Scientist: The target is an SGNH hydrolase-type esterase domain-containing protein from Rotaria: MYDMVLQRTNQDTKLSVMTVIENGYYSPDSNYDQQRQILNEMIRNYAENHHDQNRICLVDLDKNIKYHSIEDVNQRNIIWDDFVHLTADGYDQMAKIIFQEIYKNIN

The starting minibinder is: QRISAPPLMILVRKNRLYALFLDADDPDGDYAVLFDYERGPDGEFYRIAEDEPMPLDDALEEMIEKVERV

Predicted structure:
């Protein structure tokens, strides 16, 4: 999918690819979480190993938005509303992370 | 502002940004929504359009067509 998009767009078009954030229903060692981490490594490798680094931007959301490592419930509840949904503040922080990486890449 | 999940991908060309999201109401992941942003005078991107949910392949085609017209 990513290769097709880059091939069909102009060379001044930049593609941002995002890693998948955690799902609180699944523990860090679960089969779901292992598959998610495999997918995230594939996404990271695609972005890092792409032959034209001027065309691709990695937004590593998985490293920047955590669920299971946030031990303080009060801190976690600032970002996470339940096991799978973010609060309004959580989505705002996600958007800030995304746009910060995009702005670095275009300026 | 609330988004239900991170976008599948984002394309940026010049002063336009296109974000492609899976439709939150479709558990099979067959439908997507395309958001269209334009960079304002302050340098920030602001949403100027949102398409109705459509099949993912159609949303991809529309995103590519729109970004190529920028």
């Amino acid at each position: 999918m990513y290769d097709m998009v880059l091939q069909r767009t102009n060379q001044d078009t930049k593609l941002s690819v995002m890693t998948v954030i955690e799902n609180g229903y699944y523990s860090p060692d679960s089969n779901y979480d292992q598959q998610r981490q495999i997918l995230n490594e594939m996404i990271r490798n695609y972005a890092e190993n792409h032959h034209d680094q001027n065309r691709i931007c990695l937004v590593d959301l998985d490293k920047n938005i955590k669920y299971h490592s946030i031990e303080d419930v009060n801190q976690r509840n600032i970002i996470w509303d339940d096991f799978v949904h973010l609060t309004a503040d959580g989505y705002d922080q996600m958007a800030k992370i995304i746009f910060q990486e995009i702005y670095k890449n275009i300026n | 502002q609330r988004i239900s999940a991170p976008p599948l991908m984002i394309l940026v060309r010049k002063n336009r940004l296109y974000a492609l999201f899976l439709d939150a109401d479709d558990p099979d992941g067959d439908y997507a929504v395309l958001f269209d942003y334009e960079r304002g005078p302050d340098g920030e991107f602001y949403r100027i359009a949102e398409d109705e949910p459509m099949p993912l392949d159609d949303a991809l085609e529309e995103m590519i067509e729109k970004v190529e017209r920028v």

Every structure and outcome here comes from computation rather than measurement.

Are the binder replacements Ile3Lys, Leu11Tyr and Phe45Leu expected to enhance or reduce affinity?

Colleague: They are expected to reduce it greatly. Originally, binder Leu11 nestles against target Val5, Thr13 and Leu15, Phe45 against target Phe99, Tyr103 and Ile106, and Ile3 against target Tyr91. The variant has no reliable pose, so disrupted hydrophobic packing is only an inference.

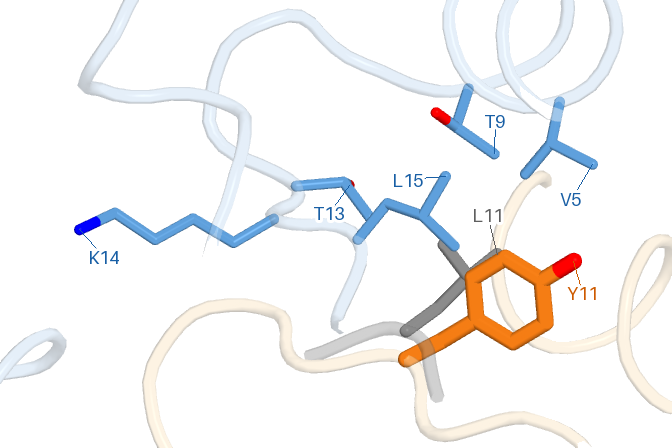
Leu11Tyr near target Val5, Thr13 and Leu15, with the old side chain gray, the new one orange and target residues blue. Only one of the repeated predictions is pictured each time, with dashes for its possible hydrogen bonds; only those that persist from model to model count as bonds in the text.

Scientist: Give me a call on Ile3Pro, Tyr18Val and Glu44Arg: keep, cut or indifferent?

Colleague: Indifferent; predicted binding is flat, so the start remains the working design. Binder positions 3 and 44 lose hydrogen bonds to target Tyr91 and Tyr103 respectively, suggesting neither bond is essential. Position 18 makes no lasting contact either way.

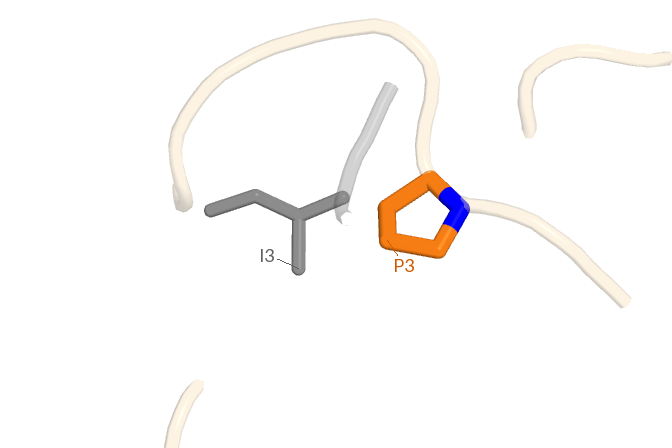
Ile3Pro, with the old binder laid onto the new pose.

Scientist: True or false: Ala5Lys, Ile10Lys and Arg13Lys change binding very little.

Colleague: False; predicted binding deteriorates. Binder Ile10 pairs its backbone with target Ser16 and rests against Met18 and Ile102, while binder Arg13 forms a salt bridge with target Asp12. Lysine's charge probably suits position 10 poorly, though the new pose is uncertain.

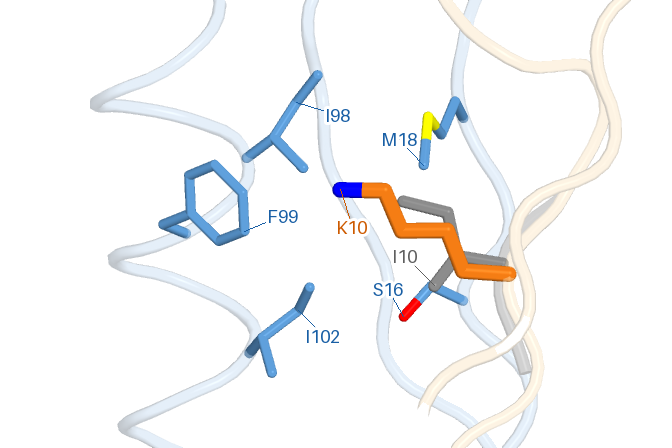
Ile10Lys near target Ser16, Met18 and Ile102.

Scientist: Does the variant with Gln1Gly, Ile64Asn and Glu68Asn lose affinity?

Colleague: No, modelled affinity is preserved, and nothing carries forward. Binder position 64 gives up target Met4, Val5 and Arg8, keeping Thr9. Binder Asn68 hydrogen-bonds to the target backbone at Arg8 as well as Asn10, which may compensate.

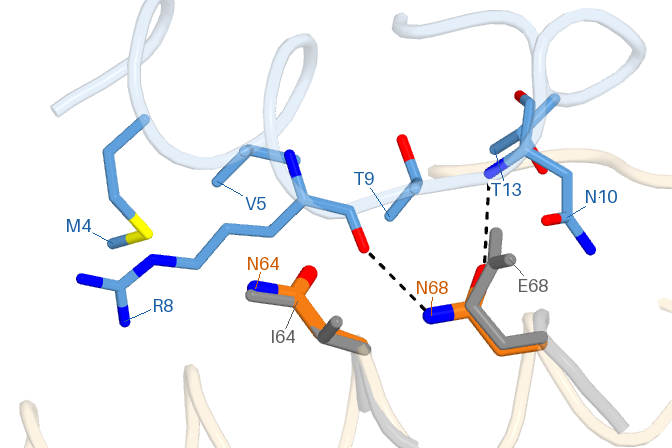
Glu68Asn and Ile64Asn near target Arg8, Thr9 and Asn10.

Scientist: Would dropping the variant with Leu11Arg, Leu17Met and Glu68Lys mean missing a better binder?

Colleague: No, drop it; predicted binding declines sharply, with no dependable pose. Arginine may be unwelcome in the nonpolar site of binder Leu11. However, Leu17's contacts with target Phe99 and Ile102, and Glu68's with target Thr9 and Asn10, are also at stake.

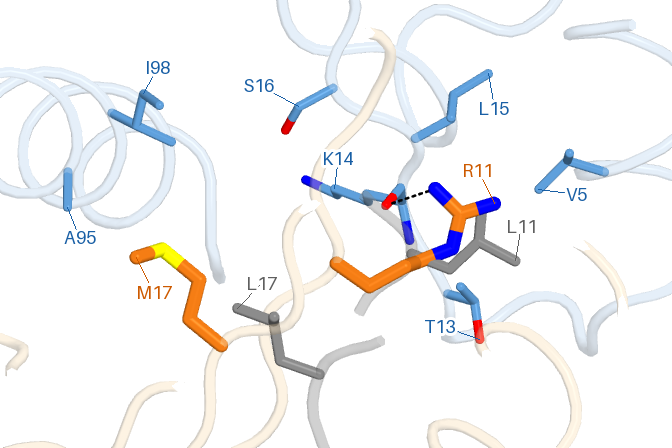
Leu11Arg and Leu17Met with target Val5, Leu15 and Ile98.

Scientist: Characterise the effect of Leu11Ser, Glu44Ile and Phe45Ile.

Colleague: Unfavorable: computed binding suffers. Serine offers little surface to target Val5 and Leu15, and the isoleucines remove a hydrogen-bonding group and an aromatic ring beside target Tyr103. Without a trustworthy pose, these remain possible causes.

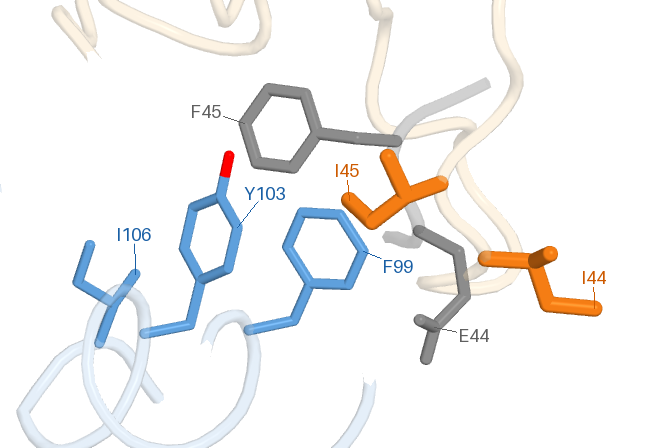
Phe45Ile and Glu44Ile near target Phe99, Tyr103 and Ile106.

Scientist: Is the step with Pro6Gln, Val12Thr and Glu68Asn expected to enhance or reduce affinity?

Colleague: It is expected to enhance it greatly, and all three enter the working design. In the binder's loop, Gln6 retains proline's contacts with target Leu61 and Met94, and adds hydrogen bonds to the backbone of Thr19 and Ile21. Its amide can both donate and accept such bonds, unlike proline's ring. Binder Thr12 keeps the backbone pairing with target Lys14, while Asn68 adds a bond to target Arg8's backbone.

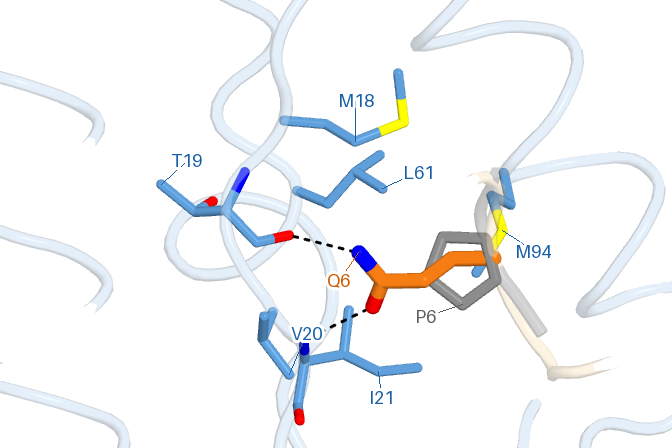
Pro6Gln near target Thr19, Ile21, Leu61 and Met94.

Scientist: Keep, cut or indifferent on Met9Lys, Arg13Val and Glu44Gln?

Colleague: Cut; predicted binding worsens. On the binder's first strand, Lys9 trades target Met1 and Tyr2 for Val5, bringing charge to a greasy patch, and Val13 cannot form the salt bridge to target Asp12. Binder Gln44 lets go of target Tyr103. Any of these could contribute.

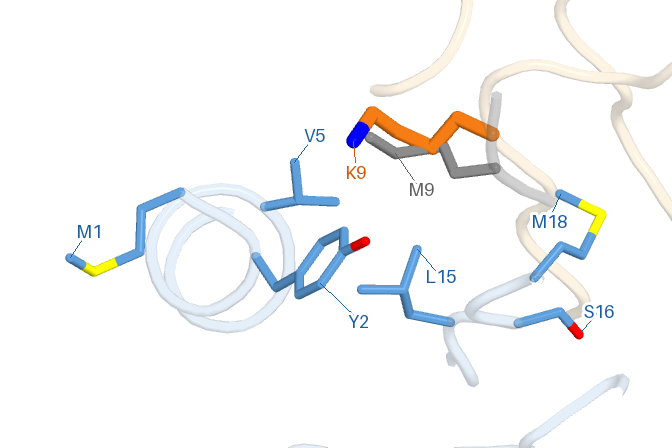
Met9Lys near target Met1, Tyr2, Val5 and Leu15.

Scientist: True or false: against the working design, Gln6Asp, Phe45Asn and Glu61Trp make little difference.

Colleague: False; modelled binding deteriorates. Binder Asp6, shorter and lacking a side-chain donor, loses glutamine's hydrogen bonds and packing. Asn45 retains only target Phe99, and Trp61 exchanges a salt bridge with target Arg8 for packing against Met4 and Arg8.

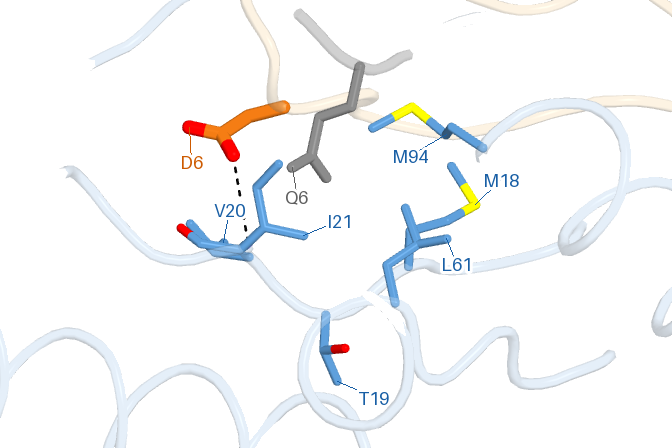
Gln6Asp near target Thr19, Val20 and Ile21.

Scientist: Does the Arg2Lys, Pro7Ala and Leu11Ala variant lose affinity?

Colleague: Yes, it is predicted to. Binder Ala11 only grazes the site leucine fills, Ala7 loses target Ile98, and Gln6 slips off target Leu61 and Met94. The smaller side chains seem to leave gaps that Lys2's new contact with target His85 cannot offset.

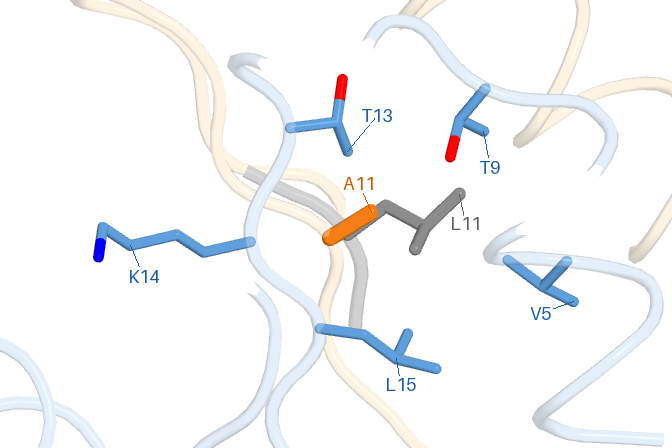
Leu11Ala near target Val5, Thr13 and Leu15.

Scientist: If I skip Gln6Pro, Pro41Lys and Asn68Glu, do I miss a better binder?

Colleague: No; predicted binding falls steeply. The two reversions remove hydrogen bonds to the target backbone at Thr19, Ile21 and Arg8, while binder position 41 makes no stable contact. Thr12 remains, so it seems insufficient for the earlier gain. Since Asn68 also appears in a neutral step, Gln6 is the likeliest contributor, though no variant isolates it.

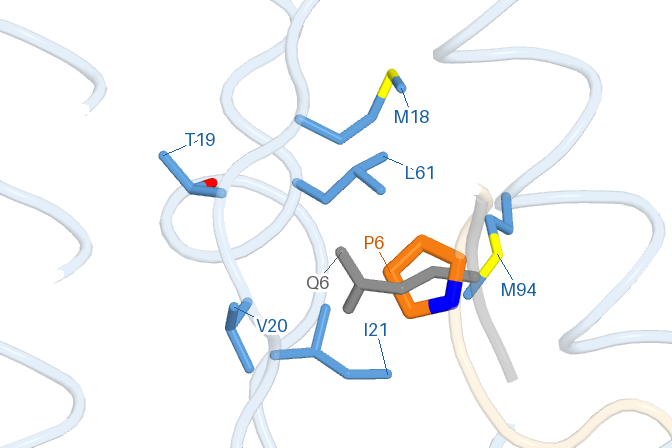
Gln6Pro near target Thr19, Ile21 and Met94.

Scientist: How would you characterise Arg2Gln, Leu17Asp and Leu60Phe?

Colleague: Unfavorable: expected binding weakens. Binder Leu17 brushes target Phe99 and Ile102; aspartate gains a hydrogen bond to target Tyr103, but may pay for shedding water beside this hydrophobic helix. Binder Glu44 loses its own bond to that tyrosine, and Phe45 loses target Ile106. Phe60 still meets target Met1, and position 2 stays unengaged.

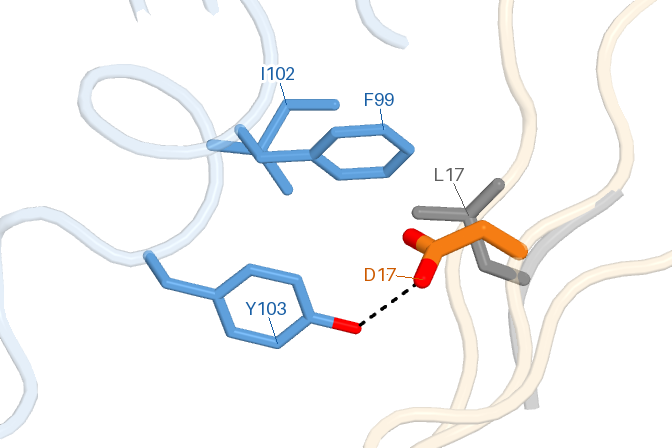
Leu17Asp near target Phe99, Ile102 and Tyr103.

Scientist: Should I expect Gln1Ser, Ala5Arg and Glu44Lys to enhance or reduce affinity?

Colleague: Expect them to enhance it; all three join the working design. Where binder Ala5 merely skims target Tyr91 and Met94, arginine lies against Ile21 and hydrogen-bonds to the target backbone at Ile21, Glu22 and Val84. Its reach and multiple donors plausibly help, though the replacements come together. Binder Lys44 touches target Tyr103 without glutamate's hydrogen bond, and position 1 remains free.

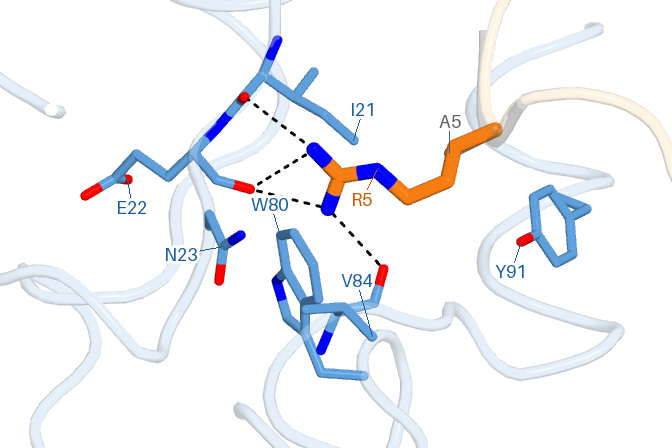
Ala5Arg near target Ile21, Glu22 and Val84.

Scientist: Your call on Ile3Leu, Phe35Leu and Met54Arg: keep, cut or indifferent?

Colleague: Keep; computed binding improves, making this the working design. None of these positions contacts the target consistently, before or after. Binder Leu60 picks up target Met4, but the contacts do not really explain the gain.

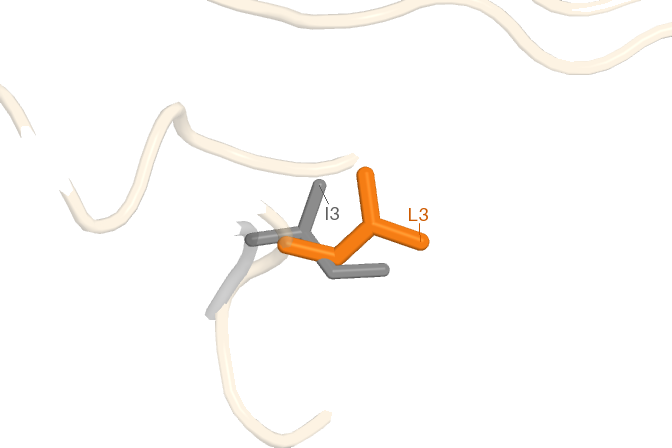
Ile3Leu, with no target residue close enough to draw.

Scientist: True or false: Pro7Asn, Phe45Trp and Val67Ile change binding very little.

Colleague: False; predicted binding deteriorates badly. Binder Asn7 loses target Ile98, Trp45 loses target Tyr103, and Ile67 loses target Thr9. Binder Arg5 also releases target Ile21 and Glu22. Proline's rigidity may position that loop, and tryptophan may be too bulky for phenylalanine's site.

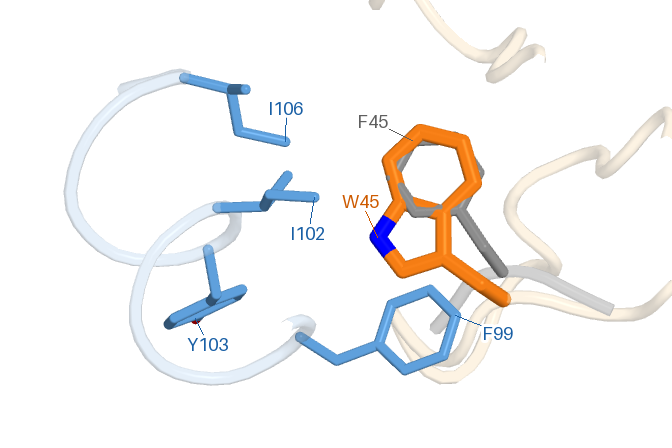
Phe45Trp near target Phe99, Tyr103 and Ile106.

Scientist: Does the variant with Gln6Ile, Gly43Ile and Val67Thr lose affinity?

Colleague: Yes, the predicted loss is large, and the binder shifts position. Its Ile6, lacking glutamine's amide, holds no lasting contact, and Arg5 again releases target Ile21 and Glu22. Binder Thr67 keeps only target Thr13. Ile43 now presses on target Phe99, so bulk replacing glycine may also drive the shift.

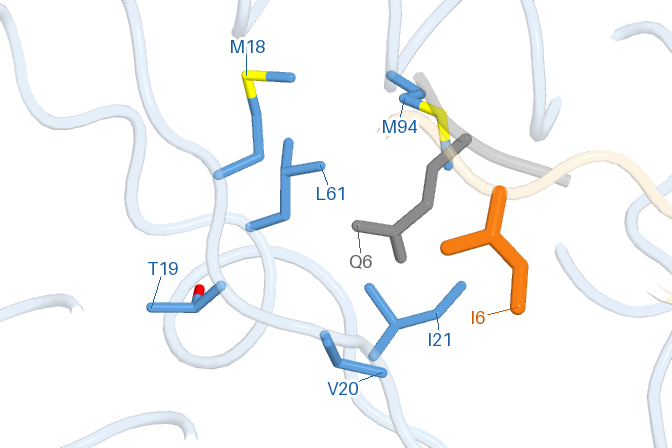
Gln6Ile with target Thr19, Ile21, Leu61 and Met94.

Scientist: Which design comes out best overall?

Colleague: The one carrying Gln1Ser, Ile3Leu, Ala5Arg, Pro6Gln, Val12Thr, Phe35Leu, Glu44Lys, Met54Arg and Glu68Asn. It has a confidently modelled interface and is predicted to bind far better than the start: SRLSRQPLMILTRKNRLYALFLDADDPDGDYAVLLDYERGPDGKFYRIAEDEPRPLDDALEEMIEKVNRV

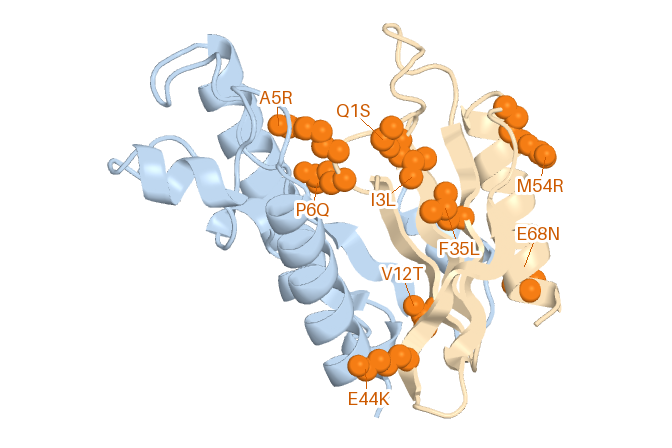
The final complex, with the target pale blue, the binder pale orange and side chains differing from the start as orange spheres.

Scientist: What does this target want from a binder?

Colleague: The predictions favor a strand that pairs with target Lys14 and Ser16, carrying hydrophobic Met9, Ile10 and Leu11, plus Arg13 facing target Asp12. In the preceding binder loop, they favor long hydrogen-bonding side chains, Arg5 and Gln6, that reach the target backbone, followed by rigid Pro7. Binder Leu17 and Phe45 cover the target helix around Phe99, while the binder's helix offers Leu60, Ile64 and Val67 for packing, and Glu61 and Asn68 for polar contacts around target Arg8.

Binder position 44 seems tolerant. With the caution that replacements come in groups, the predictions argue against charge at binder positions 9, 10, 11 and 17, shrinking or enlarging Leu11 or Phe45, and giving up Gln6 or Pro7.